# A nanobody against a Bacteroidaceae TIR domain

Target, from a TIR domain-containing protein: MNIFVSYTTKDSEVTLHRLNEISIKLRQIGYVYIDIIHNNSQDKQKRVFEELDNSDVIILIISNNVYNSKWVIKEIERAYKQFTPIVPFTINEIINSKTETLYIKIHSLSEKYKQINHVLSIE

Starting nanobody: QVQLVESGGGLVQPGGSLRLSCAASRSILYLISMGWYRQAPGKERESVASHLIFVITKYADSVKGRFTISRDNAKNTVYLQMNSLKPEDTAVYYCTTLSWGSNEPSWGQGTQVTVSS

Here is the predicted structure of the unmutated complex.
């Protein structure tokens, strides 16, 4: 499972240290891309979109300003156009969950997102 | 379960404006979708405007360019700004939401909007 993590550093709780803890946890489940950790390419924007386009799920880190980030908005819009499920977690929900519980929840929320997205598309 | 309270309805002349509010009992950061539906007497309820995860916005063709959906996360409130109102916009307007933790949408009680001379 290819996991793309969408987040904003506009919120003080979303730090490199905390994102590294998320990365360690999520790597027990699949391949993880977190831009601030993993993007060492010359064309950083191209790398972000390649990783997003190859992802099976977007994990959206919920924080107060997440929906005020222009970069997060671009990632959501791109994932929506490609029918990639977008599922929310707080940092603590990821770090404090057992690996099997987290895996099951990611899949359950992905299926719920797909059902809701299908309904909205029909409108 | 999320409880919703609509406000801002009323009587307005054609060409006027109204702003509807929908206050949620819990944080809206965890909502999958929020939307506004309306129902005129003898008509089926129809979607007016909706958000998916507060980024993807859809409008009914009949309201495009006149209505704008927005939100204020700090107040747990979603808005519908209605401009250039027409008599055919007369309806009861309902706010609806679906949270990640819920199997069913939550609905408000509705607010009456009447557009007439």
């Amino acid at each position: 499972m290819n996991i793309f993590v969408s987040y904003t550093t506009k919120d003080s709780e979303v730090t490199l240290h905390r994102l590294n803890e998320i990365s360690i946890k999520l790597r027990q489940i699949g391949y993880v891309y977190i831009d601030i950790i993993h993007n060492n390419s010359q064309d950083k924007q191209k790398r972000v979109f390649e990783e997003l386009d190859n992802s099976d799920v977007i994990i959206l880190i919920i924080s107060n300003n997440v929906y005020n980030s222009k970069w997060v908005i671009k990632e959501i819009e791109r994932a929506y156009k490609q029918f990639t499920p977008i599922v929310p977690f707080t940092i603590n929900e990821i770090i404090n969950s057992k690996t099997e519980t987290l895996y099951i929840k990611i899949h359950s929320l992905s299926e719920k997102y797909k059902q809701i997205n299908h309904v909205l598309s029909i409108e | 379960q999320v409880q919703l309270v609509e406000s801002g309805g009323g009587l307005v002349q054609p060409g006027g404006s109204l702003r509807l509010s929908c206050a949620a009992s819990r944080s809206i950061l965890y909502l999958i979708s929020m939307g506004w539906y309306r129902q005129a007497p003898g008509k089926e309820r129809e979607s007016v405007a909706s958000h998916l995860i507060f980024v993807i916005t859809k409008y009914a063709d009949s309201v495009k360019g006149r209505f704008t959906i927005s939100r204020d996360n700090a107040k747990n409130t979603v808005y519908l700004q209605m401009n250039s109102l027409k008599p055919e916009d007369t309806a009861v307007y309902y706010c609806t939401t679906l949270s990640w933790g819920s199997n069913e949408p939550s609905w408000g009680q509705g607010t009456q909007v009447t557009v007439s001379s």

The site is largely helical, spanning target Y67 to Y80 and L109 to L120, with a strand at I86 to P88 and a loop around I62. Initially, the binder's CDR1 reaches target I62 and Y67, CDR2 covers I76 and Y80, and CDR3 lies against K112 and Y113.

Numbering is sequential along each chain, with no antibody scheme. All structures and effects on binding here come from computation, not experiment. Each mutant is compared with the baseline, the best binder so far.

## The surface around target Y113

The mutant L52P, I53L, W100L leaves predicted binding about unchanged. Binder P52 keeps only target L120, while L53 takes over target Y80 and Y113. Binder L100 retains much of the tryptophan's packing but loses target P88 and the backbone hydrogen bond to K112. New CDR1 contacts may offset these losses. The starting design remains the baseline.

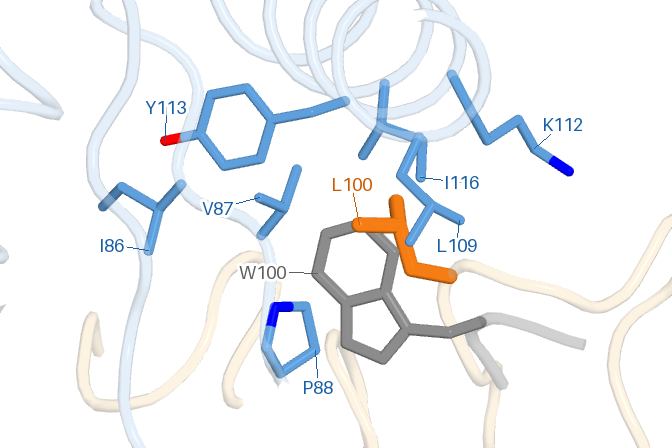
W100L near target V87, L109, K112 and Y113, with the old side chain gray, the new one orange and target residues blue. Each close-up shows one of several predicted models, with close polar atoms joined by dashes; only those that persist from model to model count as bonds in the text.

With L29S and L52I, the modelled interaction gets weaker. The small, polar serine gives up the leucine's packing on target I62 and Y67, and binder I52 no longer reaches target Y113. Either loss of hydrophobic contact could be responsible.

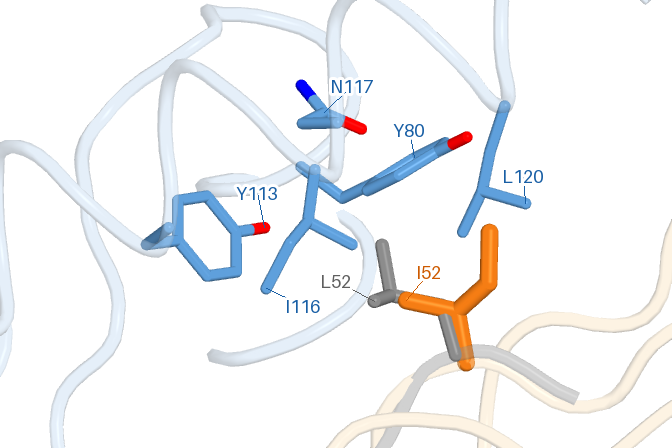
L52I beside target Y80, Y113 and L120.

## CDR3 by target K112 and CDR2 by target E77

N103K makes no appreciable difference to the prediction and is not kept. Asparagine and lysine both only graze target K112, so the added charge probably sits too far out to matter.

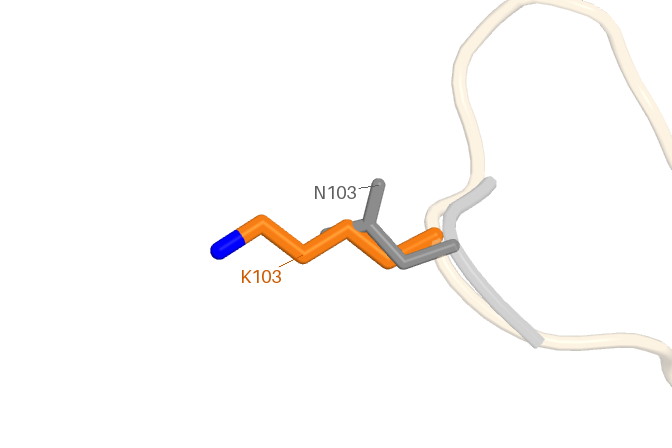
N103K, with no target residue near enough to be drawn.

The combination I56L, L98A, S99Y is predicted to bind worse. Binder L56 keeps target Y80 but loses E77, and A98 no longer reaches target I116. Backbone hydrogen bonds from binder 99, 100 and 102 to target K112 disappear, while one forms from binder G101. This suggests a displaced CDR3, though no single substitution can be blamed.

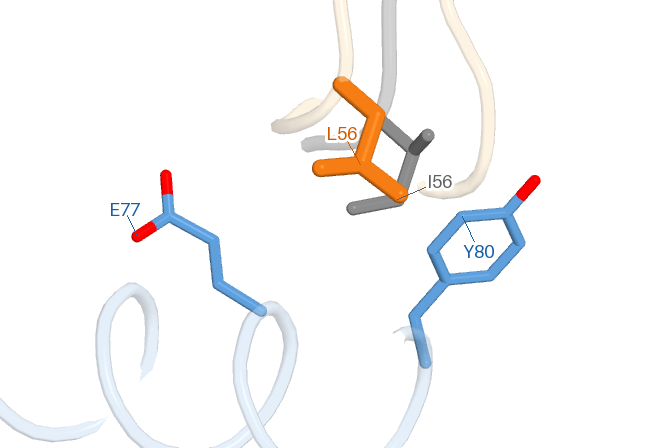
I56L next to target E77 and Y80.

V55M comes out behind in the prediction. Valine fits among target Y67, I73, I76 and E77; methionine trades E77 for V72, and binder L52 loses target Y113. The longer side chain may nudge CDR2 out of place.

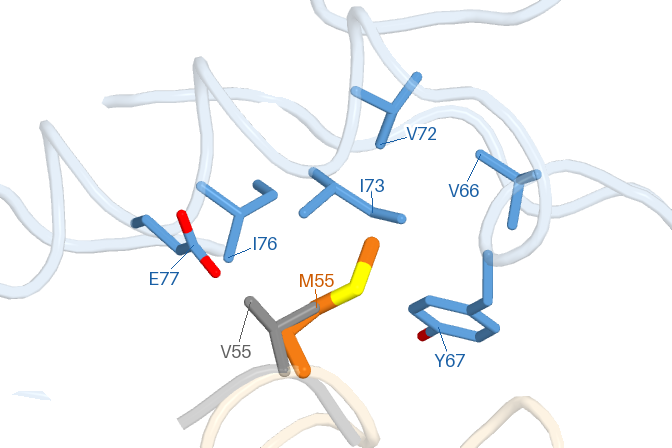
V55M among target Y67, V72, I73, I76 and E77.

L98D improves predicted binding and joins the baseline. Aspartate still packs against target I116, and binder K58 gains a hydrogen bond to target S121. A negative charge might suit a loop lying near target K112, but no salt bridge appears, so the local contacts leave the gain unexplained.

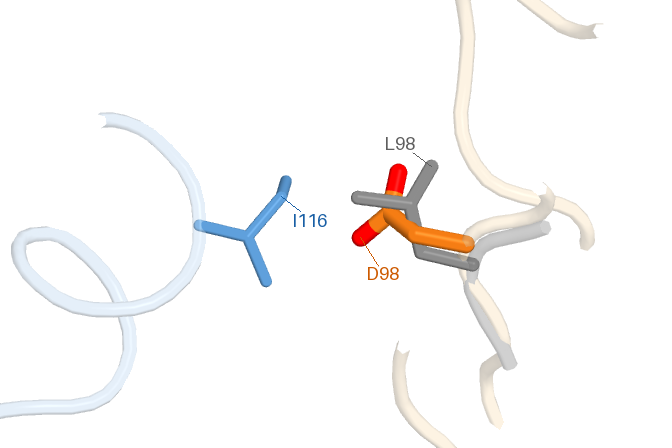
L98D beside target I116.

Adding F54N and S102N makes the modelled interaction stronger, and both are carried forward. Binder N54 still rests on target Y67, and N102 preserves the backbone hydrogen bond to target K112. Binder V55 loses target E77, and framework R71 loses its hydrogen bond to the target Y67 backbone. These contacts do not account for the improvement.

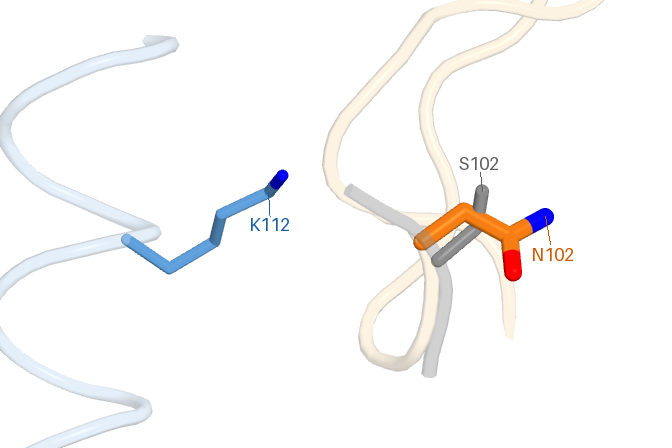
S102N beside target K112.

## CDR1 and CDR2 across the site

Predicted binding stays about level with S33H, which is not adopted. Histidine packs on target I116 and L120, which serine hardly reaches. Meanwhile, binder I53 exchanges target Y67, I76 and Y113 for I86 and P88, so packing seems to be redistributed with no net benefit.

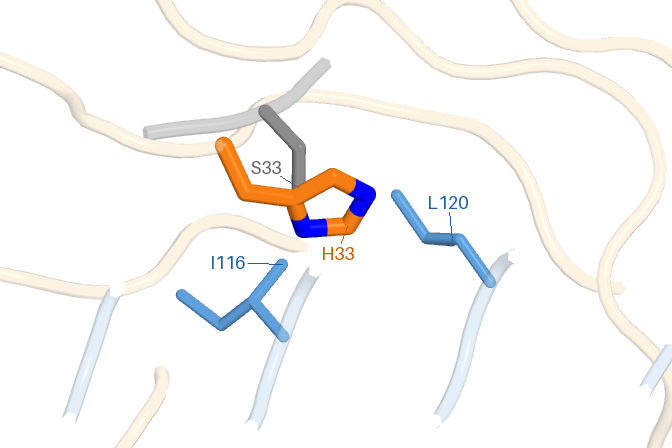
S33H near target I116 and L120.

The mutant L29F, N54G, Y59P falls far behind in the prediction. No reliable bound arrangement emerges, so its contacts cannot be read. In the baseline, binder L29 and N54 both touch target Y67, while Y59 has no consistent contact. Crowding by phenylalanine, flexibility from glycine or backbone strain from proline could each contribute.

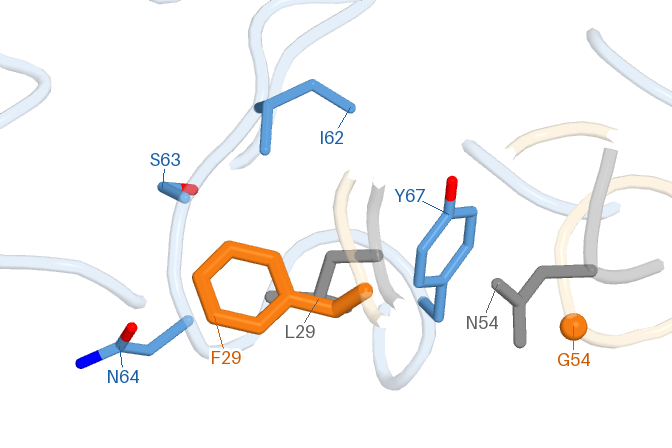
L29F and N54G near target I62, S63, N64 and Y67.

N54R reduces predicted binding. Arginine still packs on target Y67, but CDR1 rearranges: binder Y30 moves from target T90 to Y67, and binder L29 loses Y67. A long, charged side chain here may disturb its neighbours' fit.

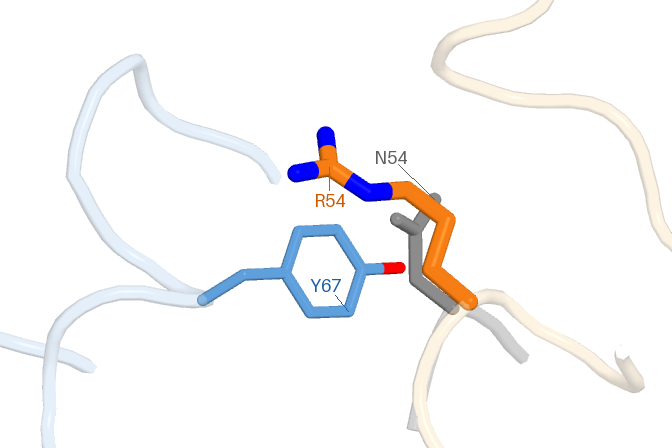
N54R against target Y67.

Together, I53L and N103K are predicted to bind worse. Leucine keeps target Y113 and gains I86, but gives up Y67 and I76. Binder K103 remains peripheral. Since N103K was neutral on an earlier baseline, the change at 53 is the likelier cause.

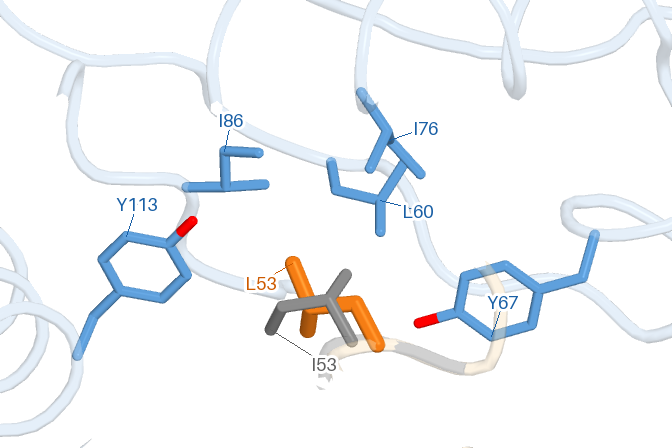
I53L among target L60, Y67, I76, I86 and Y113.

Y30R has little effect on predicted binding, and the baseline stands. Tyrosine's packing on target I62 and T90 gives way to a salt bridge with target E93, apparently an even trade.

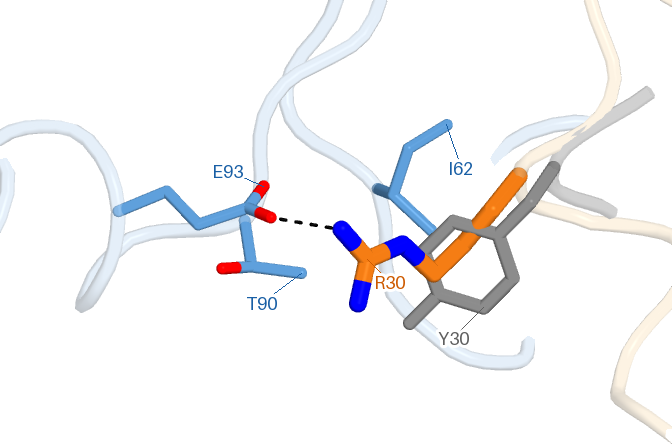
Y30R near target I62, T90 and E93.

Pairing Y30D with I53L weakens the modelled interaction. Binder D30 makes no lasting contact, and L53 again swaps target Y67 and I76 for I86. The losses spread along CDR2: binder L52 and K58 both lose target N117, and K58 stops packing on target Y80.

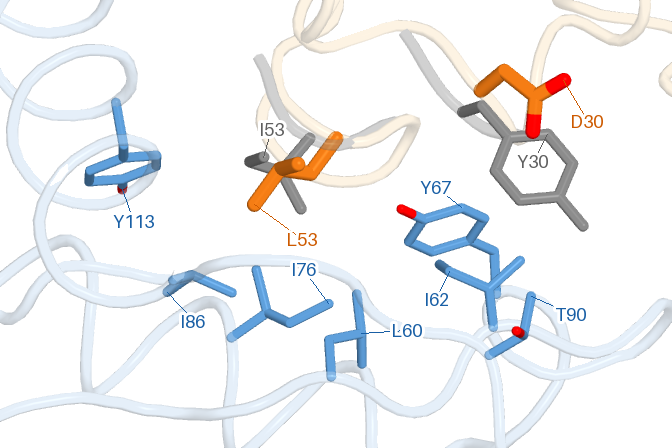
I53L and Y30D with target I62, Y67, I76, I86, T90 and Y113.

S50L comes out roughly even in the prediction and is set aside. Serine only brushes target L120, whereas leucine packs on target V119. However, binder L52 loses target L120, and I53 shifts from target Y67 and I76 toward L60 and I86, perhaps cancelling the gain.

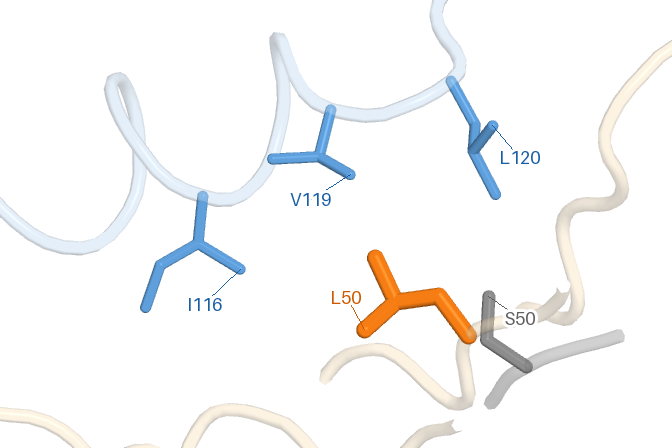
S50L near target I116, V119 and L120.

With S33N and L52N, predicted binding drops sharply. Binder N33 packs on target I116 and L120, much as histidine did. Binder N52 hydrogen-bonds to target Y80 but abandons Y113, N117 and L120. A polar amide on this largely hydrophobic patch is the likelier problem, although it is not tested alone.

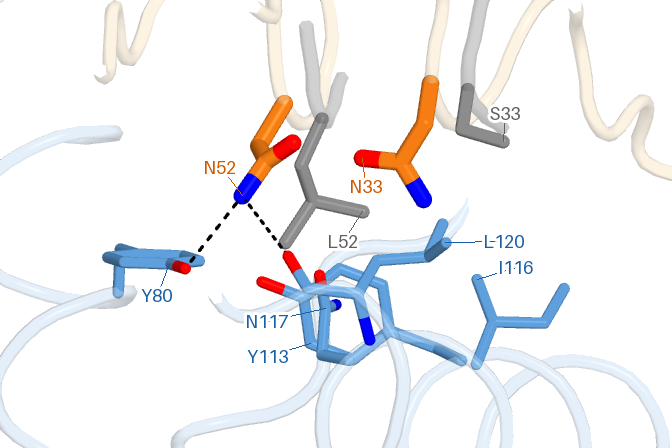
L52N and S33N near target Y80, Y113, I116 and L120.

The mutant Y30D, I53L, N54F is predicted to bind better and becomes the baseline. Binder D30 still lacks a steady contact, but L53 now reaches target Y67 as well as I86 and Y113. The restored F54 packs on target Y67, joined by binder I28. Binder V55 trades target Y67 for E77, R71 recovers its hydrogen bond, and W100 loses target V87.

Y30D with I53L alone came out behind, so N54F makes the difference in this background. Its ring may help organize the packing around target Y67, although the earlier gain with F54N and S102N cautions against a general rule.

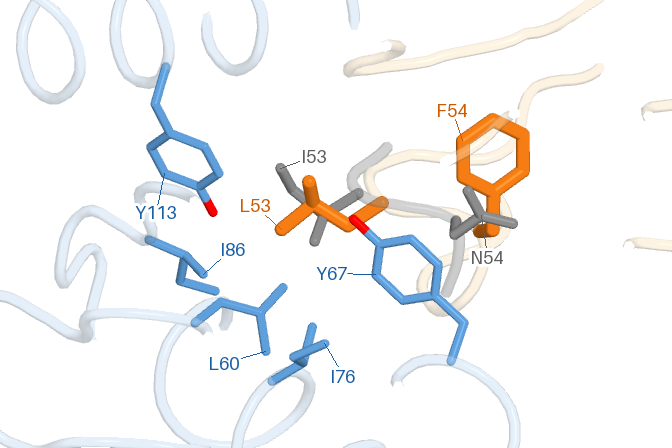
I53L and N54F with target Y67, I76, I86 and Y113.

## The assembled interface

This mutant is the best overall, with a confidently modelled interface and far better predicted binding than the start. It carries Y30D, I53L, L98D and S102N.

Final nanobody: QVQLVESGGGLVQPGGSLRLSCAASRSILDLISMGWYRQAPGKERESVASHLLFVITKYADSVKGRFTISRDNAKNTVYLQMNSLKPEDTAVYYCTTDSWGNNEPSWGQGTQVTVSS

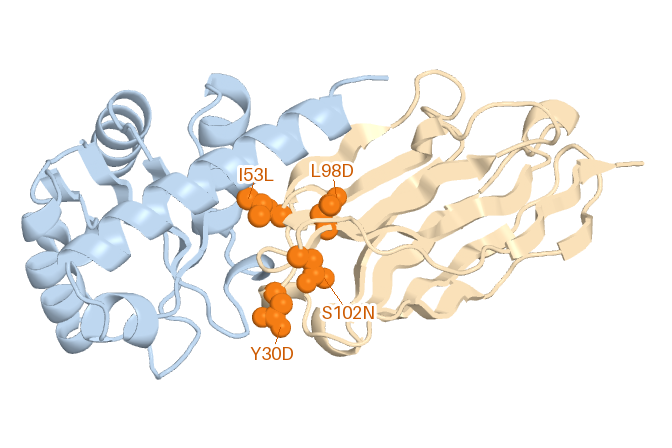
The final complex, with the target pale blue, the binder pale orange and side chains that differ from the start as orange spheres.

## What this target wants

The predictions favor a hydrophobic CDR2: leucine at binder 52 against target Y80, Y113 and L120, compact valine at 55, and isoleucine at 56 by target I76, E77 and Y80. Target Y67 gathers binder I28, L29, L53 and F54. Positions 53 and 54 are best chosen together, since leucine at 53 is part of a predicted gain only alongside phenylalanine at 54.

Polar contacts border this core. Binder K58 hydrogen-bonds to target Y80, N117 and S121, framework R71 and N73 to target Y67 and N68, and the CDR3 backbone at 99 and 102 to target K112. Binder W100 covers target P88, L109 and Y113, though a mutant with leucine there holds level. Aspartate is favored over leucine at binder 98, while 30, 33, 50 and 103 tolerate some variation.

The predictions argue against methionine at binder 55 and arginine at 54. Less certainly, because the evidence comes from combined substitutions, they disfavor small polar residues at 29 or 52 and changes that disrupt CDR3's hydrogen bonds to target K112.